# Binding a strand edge and its neighboring helices on anti-sigma F factor

This site on anti-sigma F factor from Bacillota poses a mixed chemical problem. An exposed strand offers backbone hydrogen bonds, while the helices and loops beside it set hydrophobic side chains among charged and polar groups. A binder must cover the oily surfaces without leaving polar atoms buried and unpaired.

Target sequence: MKTNQINLTFSSIPENVGITRLLIASVGAQLDLPLNDIEELKVAVSEAVSNAIIHGYQNNPHHIVYLDLDISNNTLKIIVTDEGCGIPNIEQAMQPAYSTDPERMGLGFVFMQSFMDELQVESTLEVGTTVTMIKHLKQTPISSH

The 74-residue minibinder meets the site mainly through its third strand and its helix.

Starting binder sequence: QLEGEVTVEYGGFRLEVAFVQDEGKLVFFMKLENISDSDAKPTLAEVERMMAAALKALRELKKTGETEAHITLN

This is the structural model for those sequences.
Amino acid sequence: MKTNQINLTFSSIPENVGITRLLIASVGAQLDLPLNDIEELKVAVSEAVSNAIIHGYQNNPHHIVYLDLDISNNTLKIIVTDEGCGIPNIEQAMQPAYSTDPERMGLGFVFMQSFMDELQVESTLEVGTTVTMIKHLKQTPISSH
Amino acid sequence: QLEGEVTVEYGGFRLEVAFVQDEGKLVFFMKLENISDSDAKPTLAEVERMMAAALKALRELKKTGETEAHITLN
């Protein structure tokens, strides 16, 4: 069973979404995840970080996004935190994904949920939002024995 | 304080959504399980259908004041 913890902070600029994709891809590779699972993780993290930048900070680049990764108990936990405007209500949080509308794309919770096993969101208006994503890792492959 | 829990079952999958909302604070949880014998994952279209049903049910809970709903699609 592998354990690891990574904590990263970065400016709320679009370029840093790519850095987080690279990080999660590296973590997924070290866990020997299938390439498709790694692509799903990259999408889920991209959606969560984009939500922080676009919806939390309204594209203001002078704020900080927090990313925490924890691998323990055969579970990958990914936590994205912003100190932005918050999410006002459950109905807005649950809107379906949209392909081209930035306000609607911030609802990437559908994508996150479709690629993850569990999703928890805590949000307080004018304080910020924390998104926790959980992927349960299957039994260690026999080849890693 | 507004709170609720919705369970949607569809095609061997179960989506659970639970929330608590109190002026300015929202906490919600979503869990998608495969409750069948297979290792299949739901398609994006199946997830969207379950999420749409969950959202509709959450709106009804808010409207009626009920706190739980269980939806089986198909």

All structures and binding effects described here are computed, and none is measured. Each design is compared with the working design, the best one up to that point, and mutated positions always belong to the binder.

## The pairing strand and its surroundings

What does serine in place of Met30 do in the third strand?

Predicted binding is improved, and this becomes the working design. Methionine lies against the target's Met94, Gln113 and Leu119. Serine keeps the backbone hydrogen bond to Leu119 and adds a hydrogen bond to Gln113, which the binder's Leu15 and Val47 now also touch. A small polar side chain probably gives that glutamine both room and a partner.

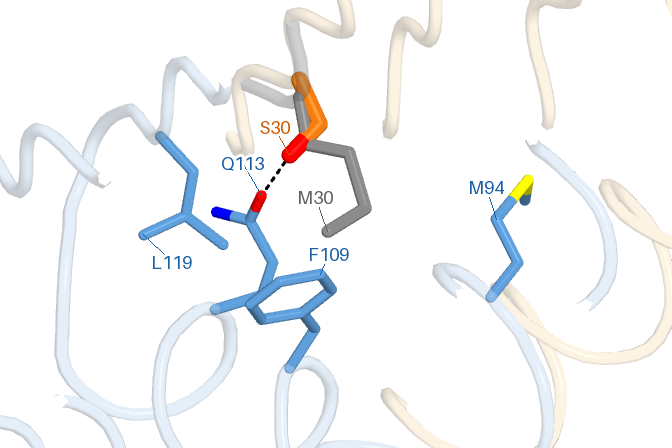
Serine (orange) in place of Met30 (gray), with the target's Met94, Gln113 and Leu119 in blue. These views use one predicted model apiece and draw its polar contacts as dashes; only those that persist from model to model count as bonds in the text.

How does a design fare with arginine in place of Gly24, alanine in place of Glu48 and valine in place of Leu58?

The set is predicted to be advantageous and is carried forward. In the loop before the strand, Arg24 adds a hydrogen bond to the backbone of target Leu125. On the helix, Ala48 largely withdraws from target Val110, and position 58 trades target Met94 for Ile90. No single mutation can take the credit.

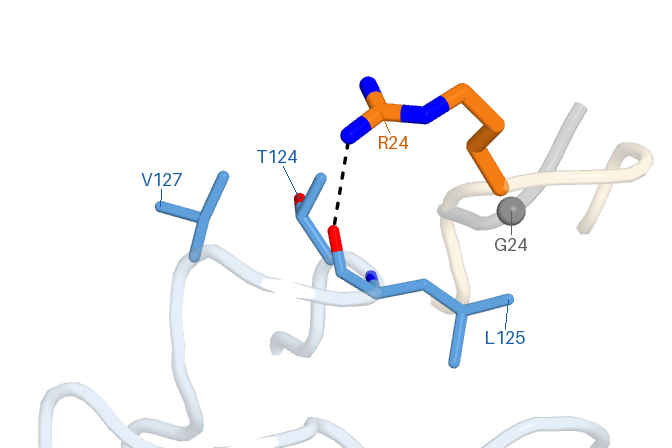
Arginine in place of Gly24, near the target's Thr124, Leu125 and Val127.

What about tyrosine in place of Val17, threonine in place of Arg24 and histidine in place of Lys31?

Together they are predicted to weaken binding and are not kept. Tyr17, in the second strand, still meets target Met94. However, Thr24 lacks arginine's extra bond to target Leu125, and His31 only grazes target Glu118, where lysine rests. Either loss could contribute.

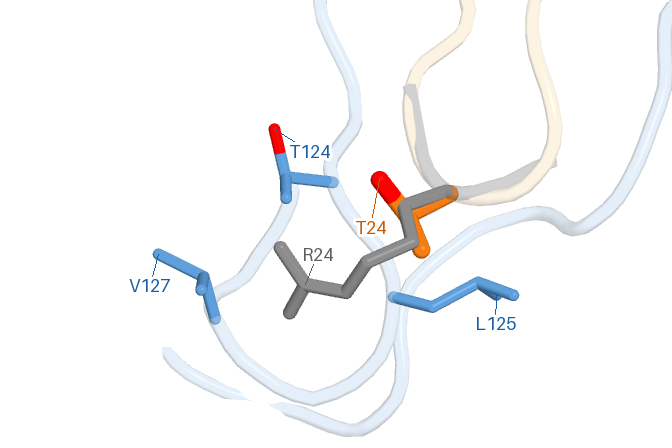
Threonine in place of Arg24, near the target's Thr124, Leu125 and Val127.

What follows from glutamine in place of Leu26 and leucine in place of Met51?

The pair is predicted to strengthen binding and enters the working design. Gln26 preserves the strand pairing with target Ser123 and adds hydrogen bonds to the target backbone at Ile87, Pro88 and Ile90, which a leucine side chain cannot make. Leu51 keeps target Val110 but leaves Phe109 and Gln113. The new bonds are a plausible cause, though neither mutation is tested alone.

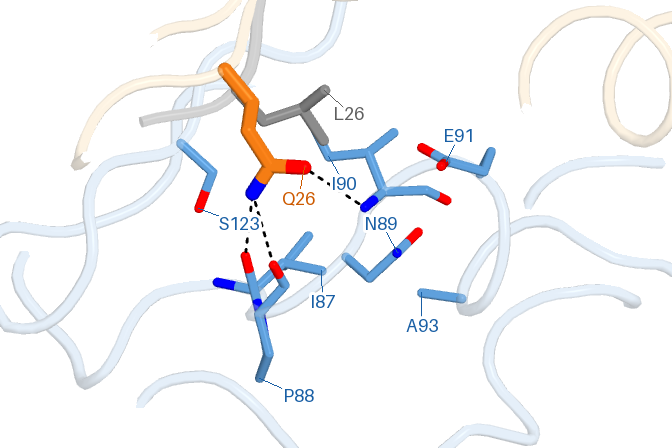
Glutamine in place of Leu26, with the target's Ile87, Pro88, Ile90 and Ser123.

What happens with valine in place of Gln26, glutamate in place of Ser30 and glutamate in place of Lys62?

Predicted binding is sharply reduced, and the working design stands. No reliable bound arrangement emerges, so explanations rest on the old contacts. Valine cannot reproduce glutamine's side-chain hydrogen bonds, Glu30 may crowd target Gln113, and Glu62 would turn a salt bridge with target Glu91 into repulsion.

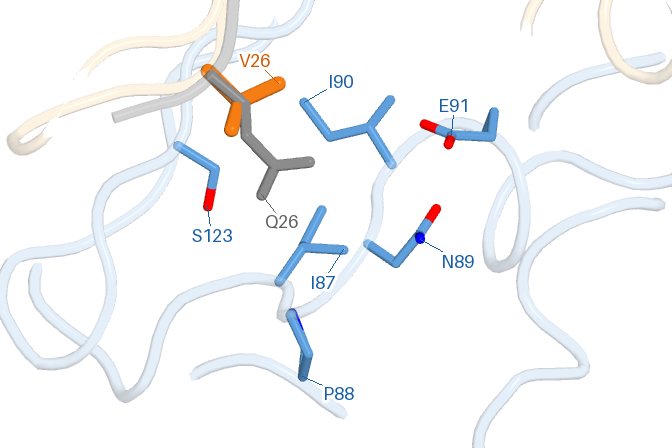
Valine in place of Gln26, laid onto the earlier pose near the target's Ile87, Pro88 and Ile90.

## The helix face and the ends of the strand

What is the effect of glycine in place of Leu15 with tyrosine in place of Leu44?

This pair is predicted to be severely damaging and is dropped. Glycine removes the second strand's contact with target Gln113 and may also loosen the binder's sheet. On the helix, Leu44 touches the target's Phe111 and Phe115, whereas the bulkier tyrosine meets Val110 and Phe111.

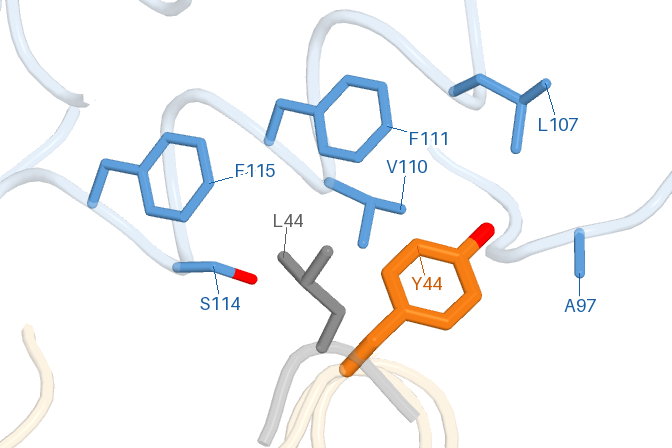
Tyrosine in place of Leu44, among the target's Val110, Phe111 and Phe115.

How do phenylalanine in place of Leu32 and leucine in place of Val58 compare?

Predicted binding is reduced, so neither stays. At the strand's end, Phe32 holds the backbone bond to target Asp117 but loses leucine's contact with target Gln113. Leu58 scarcely meets target Glu91, which valine touches in the working design. Added bulk brings no closer fit at either position.

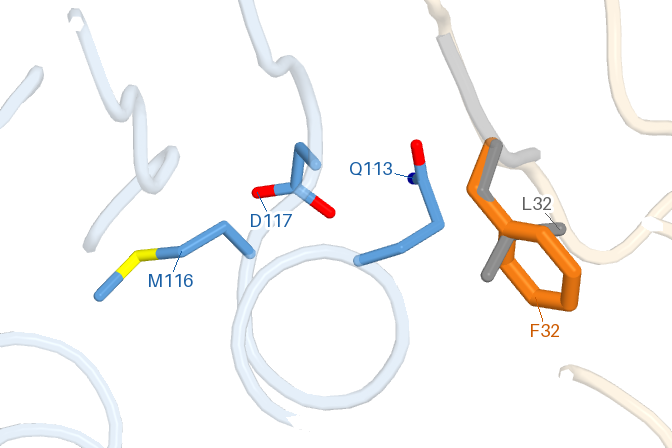
Phenylalanine in place of Leu32, near the target's Gln113, Met116 and Asp117.

What comes of leucine in place of Phe28, isoleucine in place of Leu32 and glutamate in place of Lys62?

They are predicted to weaken binding greatly and are set aside. The modelled complex is too uncertain to read. In the working design, Phe28 covers the target's hydrophobic Ile90 and Met94, Leu32 touches its Gln113, and Lys62 pairs with its Glu91. Disturbing any of these could matter.

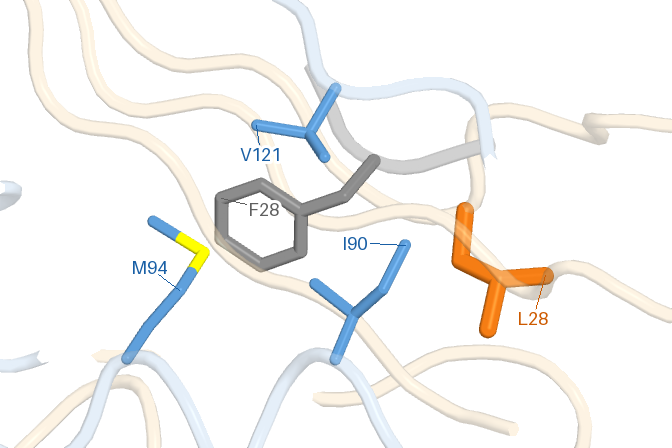
Leucine in place of Phe28, laid onto the earlier pose by the target's Ile90, Met94 and Val121.

What does histidine in place of Leu55 do on the helix?

It is predicted to be damaging, and leucine stays. Both side chains lie against the target's Glu91, Met94 and Gln95, and histidine even adds hydrogen bonds to the first two. Elsewhere, though, the binder's Leu32, Ala48 and Ala52 lose contacts. The new bonds may not repay the cost of shielding a polar ring from water and disturbing the fit.

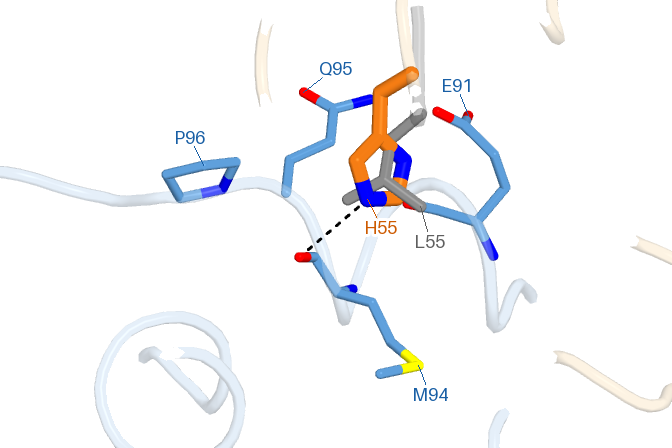
Histidine in place of Leu55, with the target's Glu91, Met94 and Gln95.

What about asparagine in place of Arg24, leucine in place of Gln26 and isoleucine in place of Leu55?

Predicted binding is greatly reduced, and none is retained. The binder settles differently: Asn24 leaves target Thr124, Leu26 loses glutamine's hydrogen bonds, and Ile55 moves from the target's Met94 region to Met105. Losing the glutamine anchor may contribute, but the movement obscures individual effects.

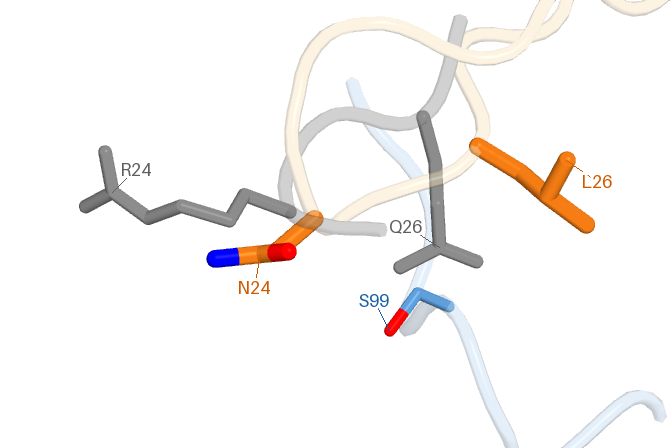
Leucine in place of Gln26 and asparagine in place of Arg24 near target Ser99, with the old binder laid onto the new pose.

How does a design fare with alanine in place of Leu15, tyrosine in place of Ala48 and isoleucine in place of Leu51?

The combination is predicted to be highly damaging and is discarded. Ala48 fits against the target's Pro96 and Val110, while tyrosine meets Val110 and Ser114 in a displaced complex. Ile51 moves to target Phe111, and binder positions 15, 30 and 32 all lose their hold on target Gln113. The large ring may push the helix out of place.

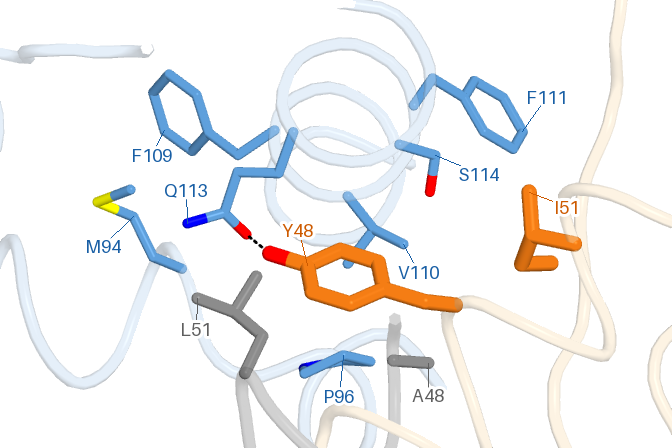
Tyrosine in place of Ala48 and isoleucine in place of Leu51, near the target's Val110, Phe111 and Ser114.

## Where helix and strand flank the target's Gln113

What results from arginine in place of Val27 with isoleucine in place of Leu51?

Predicted binding is essentially unchanged, and the working design remains. Arg27 gives up valine's close contact with Gln120 and Glu122 on the target strand. Ile51 keeps target Val110 and also reaches Pro96 and Gln113.

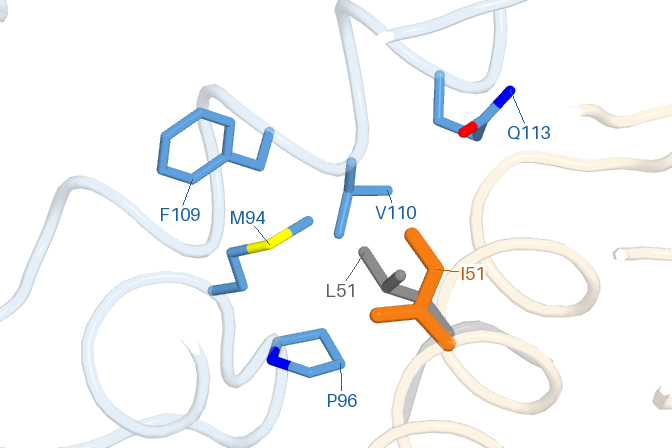
Isoleucine in place of Leu51, near the target's Pro96, Val110 and Gln113.

And isoleucine in place of Leu51 by itself?

It is predicted to be tolerated, with no clear gain, and is not adopted. The same added contacts with the target's Pro96 and Gln113 appear, so touching more residues need not help. The comparison also suggests that arginine at binder position 27 costs little.

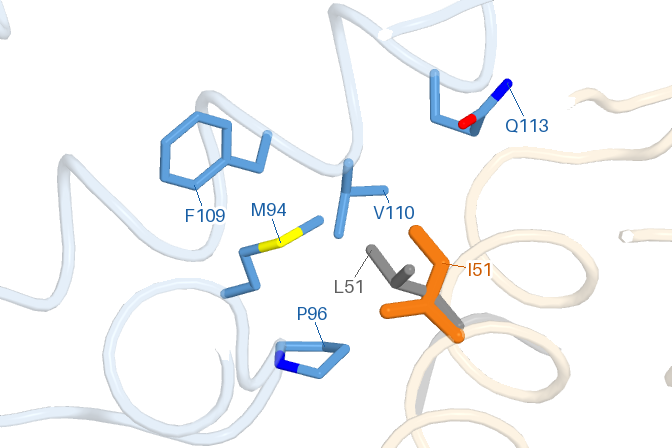
Isoleucine in place of Leu51, with the target's Met94, Pro96, Val110 and Gln113.

What do glutamine in place of Ser30 and tryptophan in place of Ala52 do?

They are predicted to weaken binding severely and are left behind. The binder changes position, and Gln30 finds no lasting partner to replace serine's bond to target Gln113. Trp52 lands on target Phe115, whereas alanine sits against Pro96. Either larger side chain may be too big for the original arrangement.

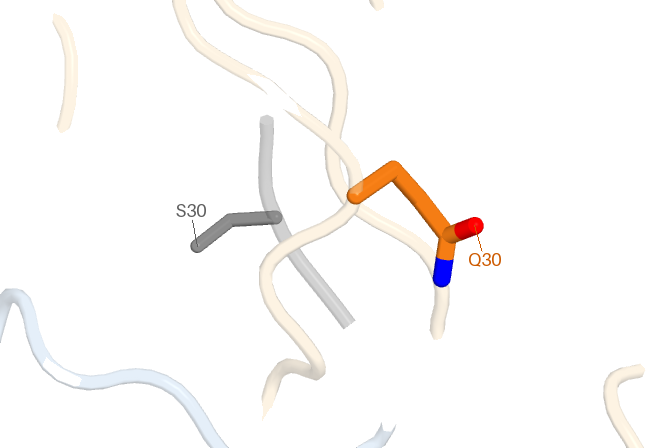
Glutamine in place of Ser30, with the old binder laid onto the new pose and no target residue close enough to draw.

Does histidine in place of Arg24 matter in the loop?

Predicted binding is about the same, so arginine stays. Arginine rests on target Thr124, while histidine only brushes that residue and its neighbors. This loop contact appears to contribute little.

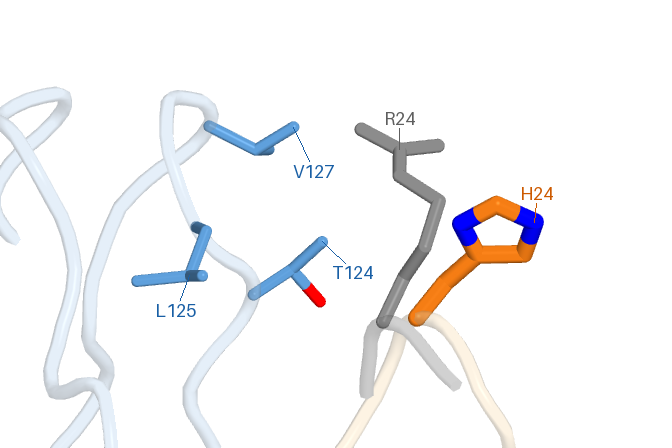
Histidine in place of Arg24, near the target's Thr124, Leu125 and Val127.

What happens with lysine in place of Ser30?

This single mutation is predicted to be very damaging, and serine is kept. No dependable placement of the binder is found. Serine hydrogen-bonds to target Gln113 within the paired strand, where a long, charged side chain probably lacks both room and a compensating charge.

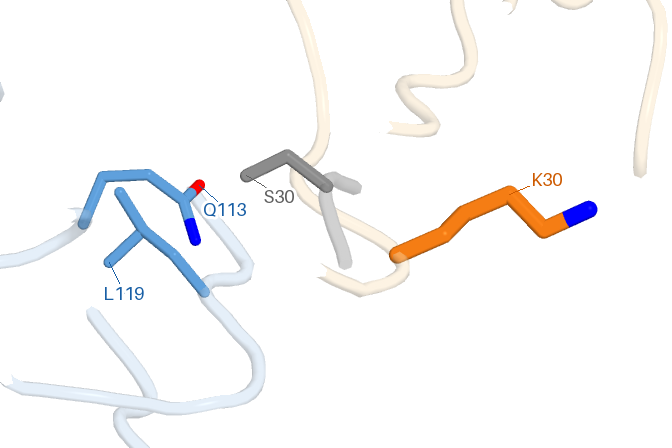
Lysine in place of Ser30, laid onto the earlier pose beside the target's Gln113 and Leu119.

## The helix along the target's Glu91 to Pro96

What follows from tyrosine in place of Leu32 and glycine in place of Ala48?

Predicted binding is reduced, and neither is carried forward. Like phenylalanine, Tyr32 keeps the backbone bond to target Asp117 but loses target Gln113. Gly48 lacks the methyl group that meets the target's Pro96 and Val110, and it may also make the helix less stable.

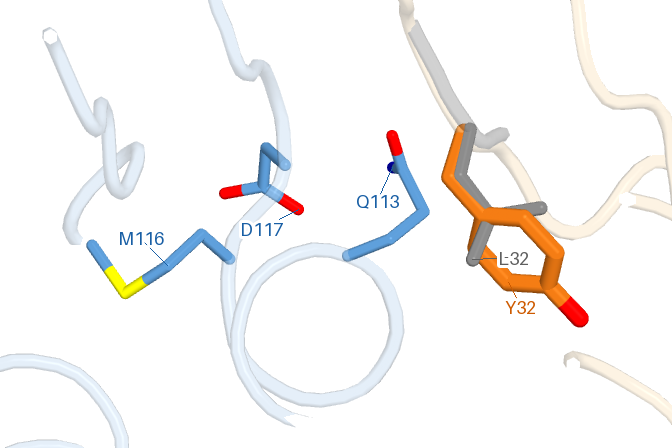
Tyrosine in place of Leu32, near the target's Gln113, Met116 and Asp117.

How about arginine in place of Phe29, glutamine in place of Leu51 and glutamate in place of Arg59?

The set is predicted to be tolerated without clear benefit, leaving the working design as it is. Position 29 switches from target Glu118 to Gln120. Gln51 exchanges contact with target Val110 for a hydrogen bond to the backbone of target Met94, and position 59 stays at the fringe with either charge.

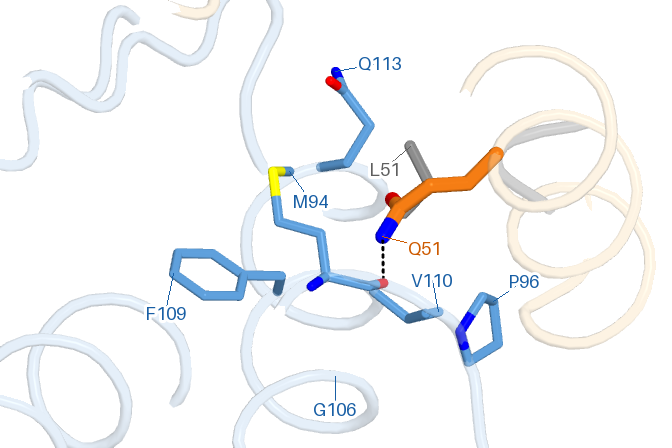
Glutamine in place of Leu51, near the target's Met94, Pro96 and Val110.

What do proline in place of Leu55 and proline in place of Arg59 do?

They are predicted to weaken binding greatly and are not kept. Pro55 retains target Glu91 but loses Met94 and Gln95, and Pro59 makes no consistent contact. Proline lacks the backbone NH needed for helical hydrogen bonding, so a distorted helix is a likely cause.

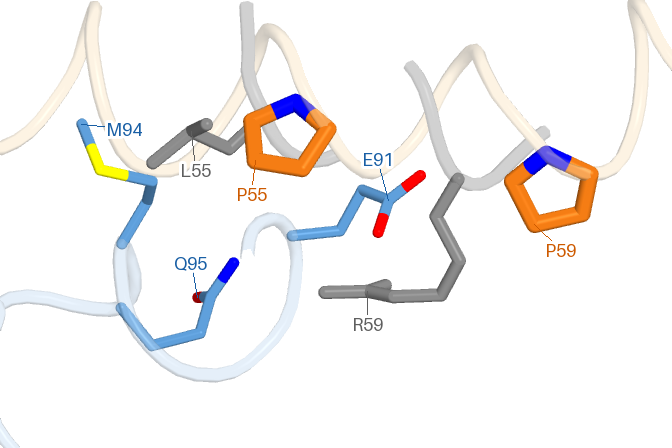
Prolines in place of Leu55 and Arg59, near the target's Glu91, Met94 and Gln95.

## The whole interface

The best design overall is the one that introduces Gln26 and Leu51 while carrying forward Arg24, Ser30, Ala48 and Val58. Its predicted binding is greatly improved over the start, and its interface is modelled with confidence.

Final binder sequence: QLEGEVTVEYGGFRLEVAFVQDERKQVFFSKLENISDSDAKPTLAEVARMLAAALKAVRELKKTGETEAHITLN

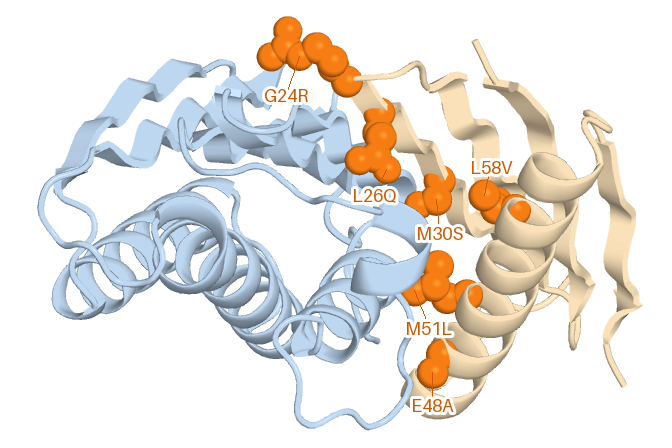
The final complex, with the target pale blue, the binder pale orange and side chains that differ from the start as orange spheres.

The predictions favor a binder strand whose positions 26, 28, 30 and 32 pair with the backbone of the target's Ser123, Val121, Leu119 and Asp117. The clearest side-chain preference is a small hydrogen-bonding serine at 30, facing target Gln113. Evidence from combined mutations also supports glutamine at 26 to bond with exposed target backbone, phenylalanine at 28 over the target's Ile90 and Met94, and leucines at 15 and 32 beside its Gln113.

On the binder's helix, leucine at 55 is favored over histidine. The favored design also has Leu44 against the target's phenylalanines, small alanines at 48 and 52 against its Pro96, and Lys62 opposite its Glu91, although these are never varied alone. Binder Lys41 forms salt bridges with the target's Asp37 and Glu40 but is untested. Positions 24, 27, 29, 51 and 59 appear to allow some variety.

The predictions argue against long or charged side chains at 30. With less certainty about individual causes, they also disfavor aromatic rings at 32, 48 and 52, very small residues at 15, a negative charge at 62 and prolines within the helix.